# A minibinder against the strand surface of a BON domain-containing protein

## The target surface

The surface covered by the binder is made mostly of β-strands, where small and branched nonpolar side chains lie among polar ones and glutamates extend from nearby loops. It belongs to a BON domain-containing protein from Corynebacterium. All structures and effects on binding described here were predicted by computation, and none was measured at the bench.

Target sequence: MGLFDLLRGSAKPALTQLPDIARHVGVDKLAVHTAEEMVIITGSVQVADIILDAAHNNQAAVVAGPNAQIVLVPTKTDDLPVHDPNNGWLLPLSPALRSAITQRLMPKPCELELTERVGIIIE

Starting binder: NLTEKEFEQIKALLAKRLPGDEFERYEQVAPKIYVFKYKYAYARVEVIGEDFKIHIIPRRKHQ

Predicted structure:
């Protein structure tokens, strides 16, 4: 039983802060829906490109669609995604999510579980 | 808002895509958009007229 096992006894923190500086990109197709514990992002290849860029550079990004918005927030911890009424879905760009994105997400049609909290559909 | 006919049609299509998996439940997540939960997958189903657009996210095991 390691140190991380001891810390698992507490609830994961939710994202509480917006990044001061973020890349803002408007996209023509973006939807975000929840299914139980998973936030599912559905979007075009453009969305995949933005997410890949943010993960590779560990930089904040806002992806704004006509009816949905995500804010990728660089974190050191595996925070829980949060829906903010003003900004849309705040998604932690944690080490785990960054790793999953850089290793598995490609800018082409795909369906992936990136982490147990975040799934993505690129059309 | 799935009719019984639509539900059975979607389940039949998903059974072909997810052989051996177990349907558990579905929920409507937006107008004409449904997420079906299987033991080892989620399926996002969008109803477009009489057709269905289906995307399947295989679930990873977390043991």
């Amino acid at each position: 039983m390691g140190l991380f096992d001891l810390l698992r006894g507490s609830a994961k923190p939710a994202l509480t802060q917006l990044p001061d500086i973020a890349r803002h990109v408007g996209v023509d197709k973006l939807a975000v829906h929840t299914a139980e514990e998973m936030v599912i992002i559905t979007g075009s290849v453009q969305v995949a490109d933005i997410i890949l860029d943010a993960a590779h550079n560990n930089q904040a990004a806002v992806v704004a669609g006509p009816n949905a918005q995500i804010v990728l927030v660089p974190t050191k911890t595996d925070d829980l995604p949060v829906h903010d009424p003003n900004n849309g879905w705040l998604l932690p760009l944690s080490p785990a999510l960054r790793s999953a994105i850089t290793q598995r997400l490609m800018p082409k049609p795909c369906e992936l579980e990136l982490t147990e909290r975040v799934g993505i559909i690129i059309e | 808002n799935l009719t019984e006919k639509e539900f059975e049609q979607i389940k039949a299509l998903l059974a072909k895509r997810l052989p051996g998996d177990e349907f558990e439940r579905y929920e409507q997540v937006a107008p004409k958009i449904y997420v079906f939960k299987y033991k080892y997958a989620y399926a996002r189903v969008e109803v477009i007229g009489e057709d269905f657009k289906i995307h399947i996210i295989p679930r990873r095991k977390h043991q």

The 63-residue binder faced this surface with four strands and a C-terminal loop. Each trial made one or more changes to the baseline, the best design up to that point. Residues belong to the binder unless identified as the target's.

## The fourth strand and the surrounding sheet

Trial 1 combined E27I and I57T. Glu27, on the first strand, had no steady target contact, while Ile57, on the fourth, packed against the target's Ile40, Glu113 and Ile121. Predicted affinity was far lower, and the binder could not be placed reliably. A smaller, polar threonine may suit the target's isoleucines poorly, although E27I could also have contributed.

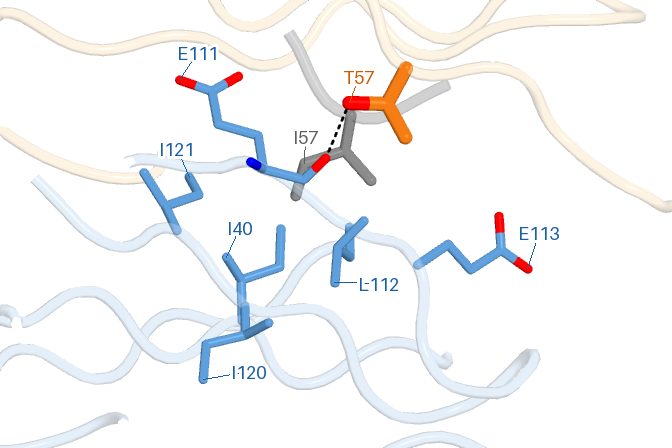
I57T beside target Ile40, Glu111, Leu112, Glu113, Ile120 and Ile121, with the old side chain gray, the new one orange and the target blue. These views use one predicted model apiece and draw its polar contacts as dashes; the text counts only contacts that most of the models share.

Trial 2 made the single change I56V, shortening a fourth-strand residue that only grazed target Glu111. Predicted affinity was higher, and this became the baseline. Valine grazed the same glutamate, so the contacts offered no explanation; it may have fitted better within the binder itself.

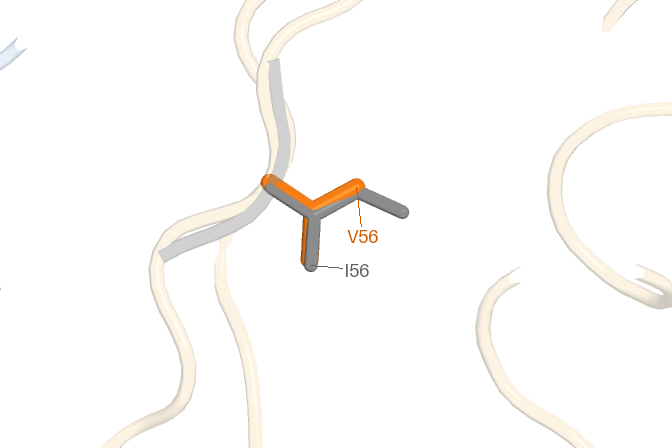
I56V, with no target residue near enough to be drawn.

In trial 3, H55N replaced a fourth-strand histidine lying against the target's Glu111, Ile121 and Glu123. The result was lower predicted affinity. Asparagine hydrogen-bonded to target Glu111 and kept target Ile121, but no longer reached target Glu123. Elsewhere, Val35 gained packing on target Ile40 and Tyr42 lost its hydrogen bond to target Glu36. The ring's broader coverage was probably worth more than the new bond.

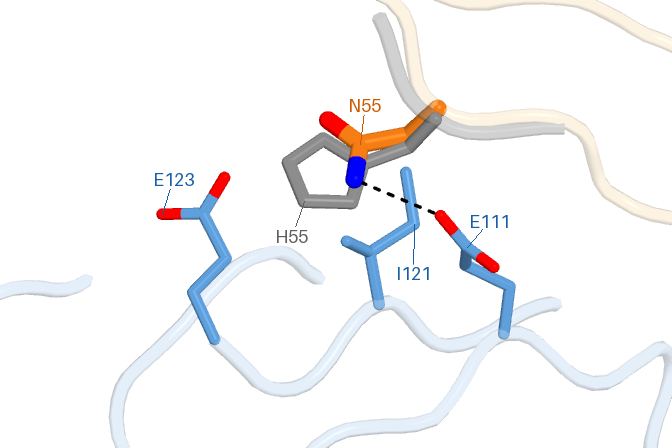
H55N with target Glu111, Ile121 and Glu123.

Trial 4 introduced A30W, K53L and I57L. Ala30 had brushed target His33, Lys53 had formed a salt bridge with target Glu123, and Ile57 had rested on target Ile40, Leu112, Glu113 and Ile121. Predicted affinity came out far lower, with no dependable model of the complex. Added bulk, lost charge and altered branching were all possible causes.

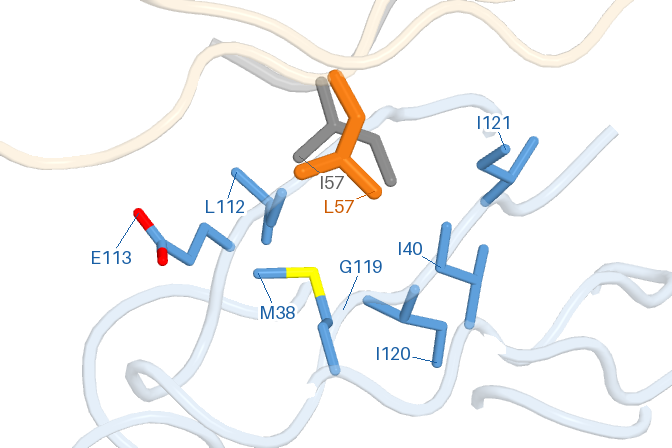
I57L among target Met38, Ile40, Leu112, Glu113, Gly119, Ile120 and Ile121.

Trial 5 paired K53H and I57V, at those same fourth-strand sites, with R44Y. Arg44, on the third strand, had hydrogen-bonded to target Thr42 and packed against it and target Ile121. The variant had far lower predicted affinity and no convincing bound position. Weakening a charge pair and trimming a nonpolar contact while introducing a rigid ring may have disturbed too much at once.

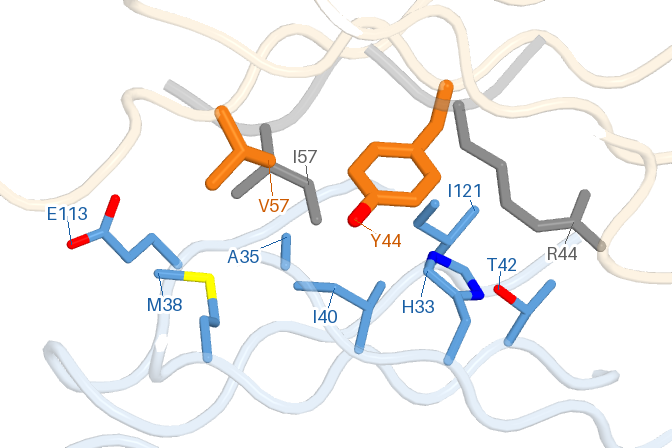
I57V and R44Y with target His33, Ala35, Met38, Ile40, Thr42, Glu113 and Ile121.

In trial 6, R25G removed a first-strand arginine that packed on target Glu36 and formed a salt bridge with it, while V56I restored isoleucine near target Glu111. Predicted affinity was much lower. Gly25 had no steady contact, Ile56 still only grazed the target, and Tyr42 lost its hydrogen bond to target Glu36. Undoing trial 2 probably contributed, but the glycine's share could not be separated.

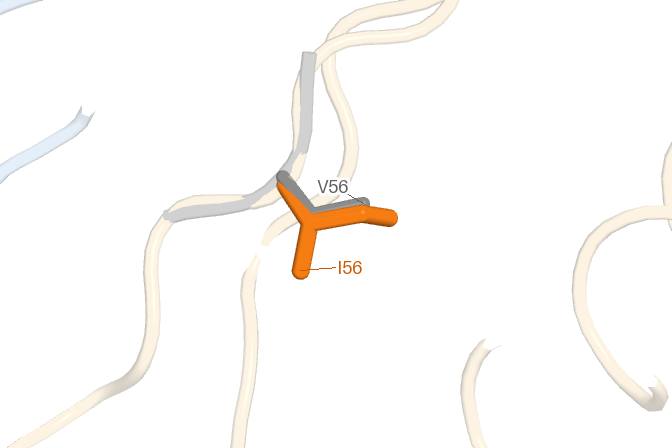
V56I, with no target residue within drawing range.

Trial 7 tested K53M alone, replacing the lysine paired with target Glu123. This gave lower predicted affinity. Methionine scarcely reached the glutamate, and the hydrogen bond from Tyr42 to target Glu36 again disappeared. Since methionine is similarly long but neutral, the positive charge was probably what mattered.

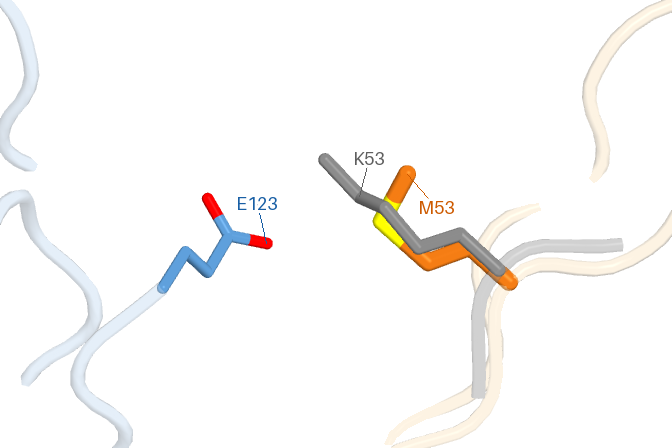
K53M opposite target Glu123.

## The second strand and the C-terminal loop

Trial 8 brought together I33V and H62R. Ile33, on the second strand, had packed on target His33, whereas His62, in the loop, had no steady partner. With predicted affinity higher, both changes entered the baseline. Val33 touched the histidine only lightly, Arg62 made no steady contact, and Ile57 gained packing on target Gly119. A small shift in seating, or general attraction between arginine and the acidic surface, might have helped.

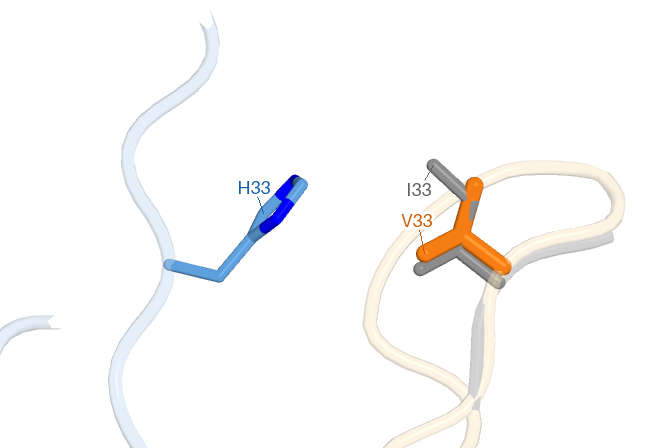
I33V next to target His33.

Trial 9 comprised K37Q, R59Y and R62D. Lys37, on the second strand, had packed and formed a salt bridge with target Glu36. In the loop, Arg59 had lain on target Met38 and paired with target Glu113, while Arg62 had no steady partner. Predicted affinity was far lower, and the binder's placement became uncertain. Exchanging three positive side chains for neutral or negative ones plausibly weakened attraction to the target's glutamates.

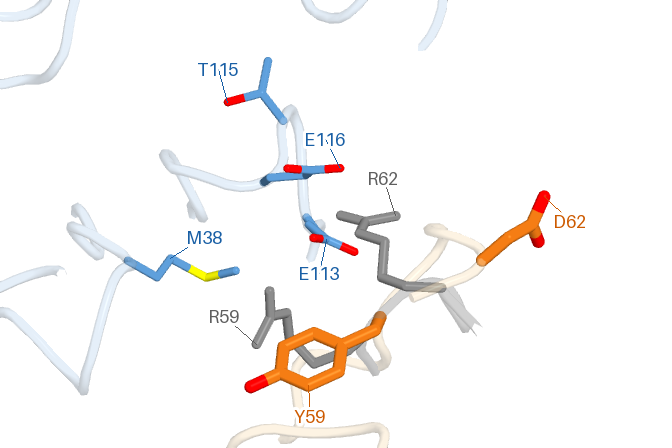
R59Y and R62D with target Met38, Glu113, Thr115 and Glu116.

Trial 10 combined V35I, R59G and R60K. Val35 had grazed target Ala35, and Arg59 had the contacts just described. Arg60, near the like-charged target Arg104, had packed on target Glu113 and made a backbone hydrogen bond to it. Far lower predicted affinity followed. Ile35 packed on target Ala35 and Ile40, but Gly59 and Lys60 merely brushed target Glu113, the lysine also brushing target Glu116. Tyr42 and Ile57 lost some packing, and Glu24 approached the like-charged target Glu36. A loosened loop may have outweighed the added packing at position 35.

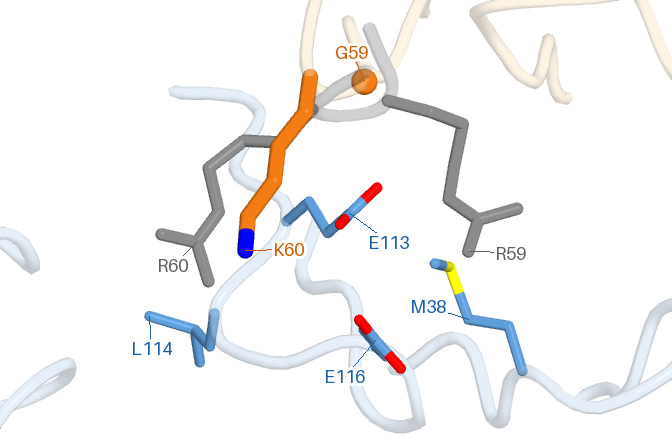
R60K and R59G with target Met38, Glu113, Leu114 and Glu116.

## The third strand and the contacts on either side

In trial 11, R44Q replaced the arginine on target Thr42 and Ile121, and V56F enlarged the valine that grazed target Glu111. Predicted affinity was lower. Gln44 kept the hydrogen bond and its contact with target Ile121 but no longer packed on target Thr42, while Phe56 added nothing. Glu27, Val29 and Val33 gained contacts as Tyr42 lost hold of target Ala35 and Glu36. Either the lost charge or the ring's bulk could have been responsible.

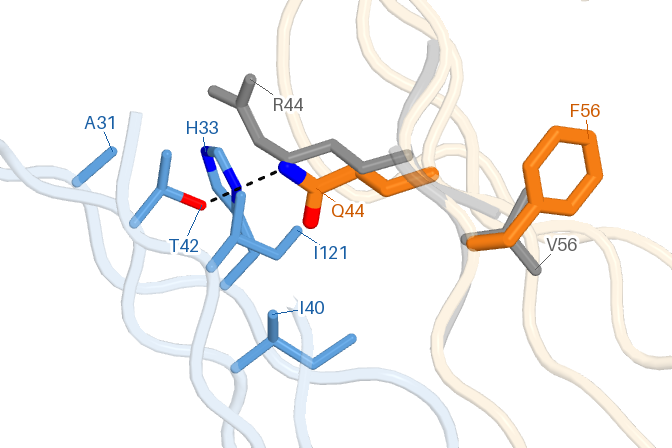
R44Q and V56F with target Ala31, His33, Ile40, Thr42 and Ile121.

Trial 12 made Y42W, H55A and P58Y. Tyr42 had covered target Ala35, Glu36 and Met38, hydrogen-bonding to the glutamate. His55 had spanned target Glu111, Ile121 and Glu123, and Pro58 had skimmed target Glu111 and Glu113. Predicted affinity proved far lower. Trp42 retained the packing without the bond, Ala55 fell short of target Glu123, and Tyr58 grazed only target Glu113. The shorter reach at position 55 echoed trial 3 and may explain part of the loss.

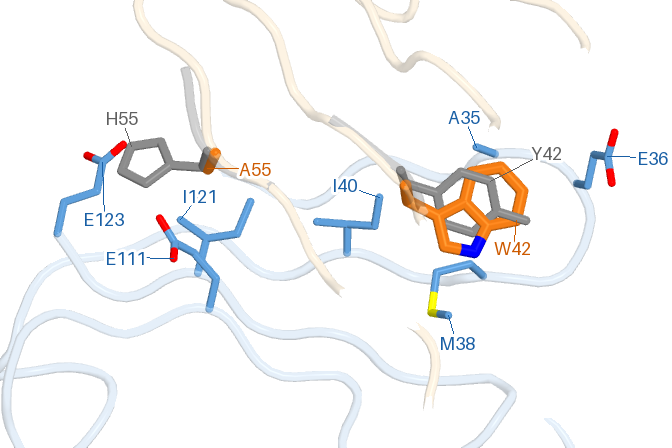
Y42W and H55A with target Ala35, Glu36, Met38, Ile40, Glu111, Ile121 and Glu123.

Trial 13 applied V29G and A30G to first-strand residues resting on target His33, and R60I to the arginine bonded to target Glu113. These gave much lower predicted affinity. Both glycines only brushed the histidine, which Val33 now packed against. Ile60 kept the backbone bond and packing and escaped the repulsion from target Arg104, while Tyr42 and Ile57 lost some packing. Adjacent glycines may have left the strand too flexible, though R60I was not tested separately.

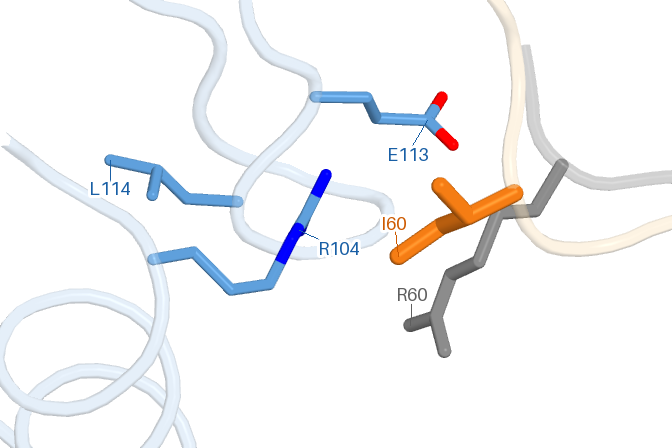
R60I with target Arg104, Glu113 and Leu114.

Trial 14 joined I57A with R60Y. Ile57 had contacted target Ile40, Glu113, Gly119 and Ile121, and Arg60 had held target Glu113. Predicted affinity was far lower, and no reliable arrangement emerged. Alanine would be expected to leave a gap over the target's isoleucines, and tyrosine may also have disturbed the loop.

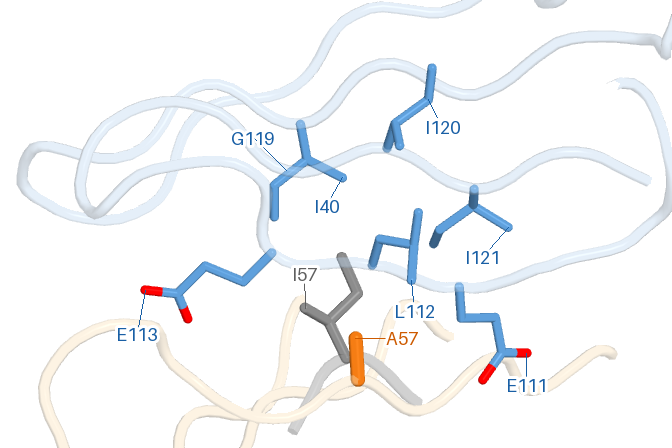
I57A among target Ile40, Glu111, Leu112, Glu113, Gly119, Ile120 and Ile121.

## The helix and the interface margins

Trial 15 combined I57M, at the same site, with A12S in the helix and R62I in the loop, where neither old residue had a steady target contact. The variant's predicted affinity was far lower. Ser12 and Ile62 also made no steady contact. Met57 reached target Glu111 and Leu112 but left target Ile40, and Tyr42 lost packing on target Ala35 and Glu36. Methionine's wider reach may not have replaced isoleucine's compact fit, although the other changes could have mattered.

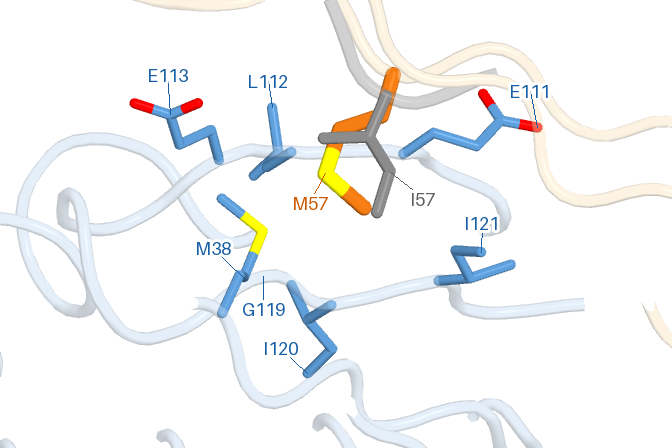
I57M among target Met38, Glu111, Leu112, Glu113, Gly119, Ile120 and Ile121.

In trial 16, F7E and K11L altered helix residues with no steady target contact, and R44K replaced the arginine on target Thr42 and Ile121. Predicted affinity was higher, so all three were carried forward. The helix positions stayed clear of the target, while Lys44 kept the hydrogen bond and the packing on target Ile121. Glu27 now packed on target Ala35 and bonded to the backbone of target Glu36, despite their like charges. Tyr42 lost that alanine and its hydrogen bond, and Ile57 lost target Gly119. Lysine may have allowed better seating while preserving charge, or the helix changes may have acted through the fold.

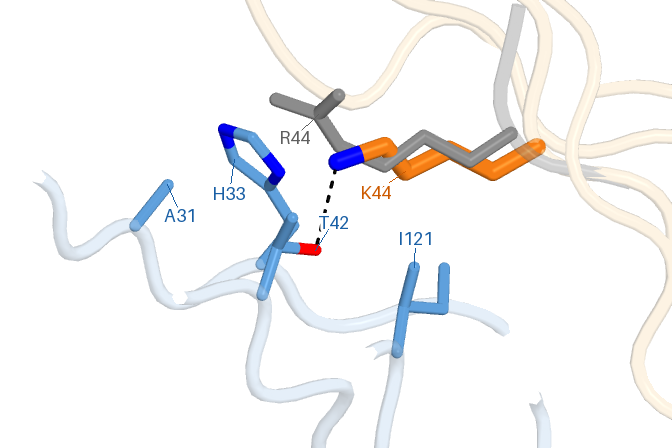
R44K with target Ala31, His33, Thr42 and Ile121.

Trial 17 introduced V29I, K37E and R62E. Val29 had packed on target His33 and Ala35, Lys37 had paired with target Glu36, and Arg62 by now formed salt bridges with target Glu113 and Glu116. Predicted affinity ended up far lower. Ile29 kept only the histidine, Glu37 faced the like-charged target Glu36, and Glu62 had no steady contact. Glu27 and Val33 lost contacts too. Charge reversal beside the target's glutamates was the likeliest cause.

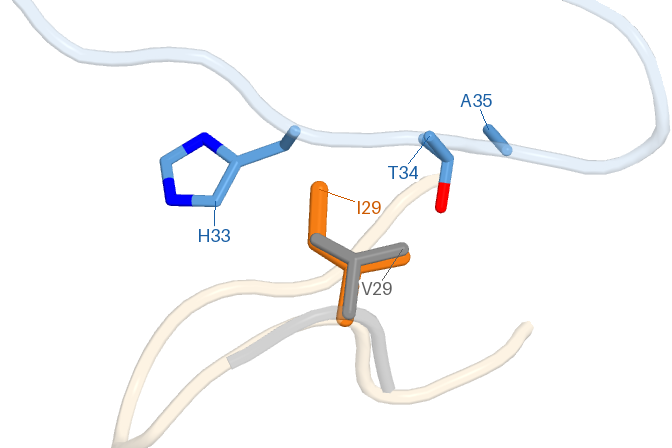
V29I with target His33, Thr34 and Ala35.

Trial 18 made E7Y and E24L, at positions without steady target contacts, and K44R, at the lysine bonded to target Thr42. Lower predicted affinity resulted. Tyr7 and Leu24 gained no partners, while Ala30 packed on target His33. Arg44 packed on target Thr42 and Ile121 without the hydrogen bond. This was consistent with a preference for lysine, but did not isolate it.

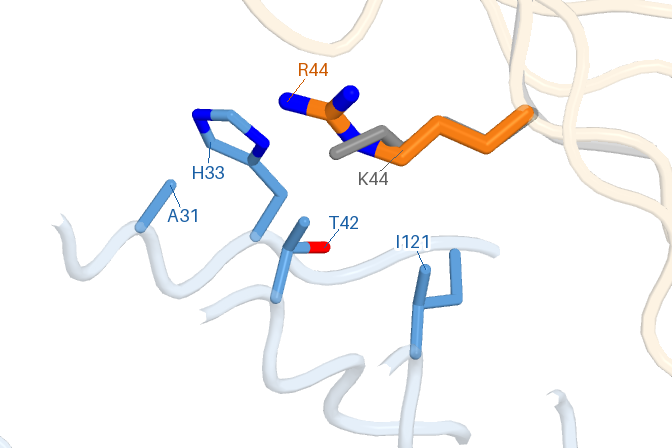
K44R with target Ala31, His33, Thr42 and Ile121.

Trial 19 comprised R25G, A30G and R59L. Arg25 had formed a salt bridge with target Glu36, while Ala30 and Arg59 only grazed target His33 and Glu113, respectively. Predicted affinity was higher, and the changes were kept. Gly25 had no steady contact, Gly30 still grazed the histidine, and Leu59 lightly touched target Met38 and Glu113. Arg62 lost its salt bridges. These contacts did not explain the gain, but they suggested that the lost charge pairs were dispensable here. R25G and A30G had each appeared in an earlier variant that fared poorly, illustrating how little a combined result reveals about one change.

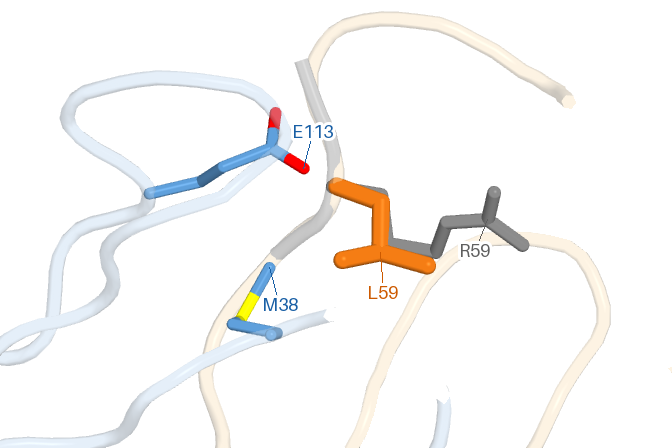
R59L with target Met38 and Glu113.

## The interface as a whole

The best design came from trial 19 and carried F7E, K11L, R25G, A30G, I33V, R44K, I56V, R59L and H62R. Its predicted affinity was far higher than that of the starting binder, and its interface was modelled with confidence.

Final binder: NLTEKEEEQILALLAKRLPGDEFEGYEQVGPKVYVFKYKYAYAKVEVIGEDFKIHVIPLRKRQ

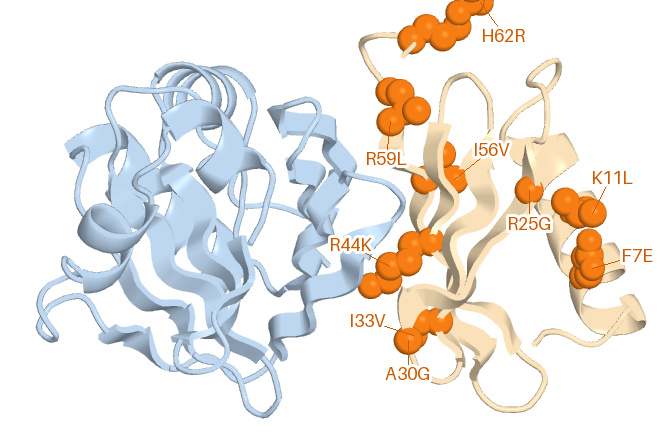
The final complex, with the target pale blue, the binder pale orange and side chains that differ from the start as orange spheres.

The predictions favored a nonpolar center with polar and positive residues around it. Ile57 covered target Ile40, Leu112, Glu113 and Ile121, and every variant replacing it had far lower predicted affinity, although none changed it alone. Single changes supported histidine at 55, reaching across to target Glu123, positively charged lysine at 53 and compact valine at 56. Less directly, the results favored Lys37 against target Glu36, Lys44 bonded to target Thr42, and Arg60 with its backbone bond to target Glu113. Valines at 29, 33 and 35 covered target His33 and Ala35, and Tyr42 rested on target Met38.

The predictions argued against shortening His55, neutralizing Lys53, reshaping Ile57, or placing acidic residues at 37 and 62, near the target's glutamates. They did not favor simply accumulating contacts or positive charge, since the final design gave up outlying salt bridges while keeping its central packing and the charge pairs at 37 and 53.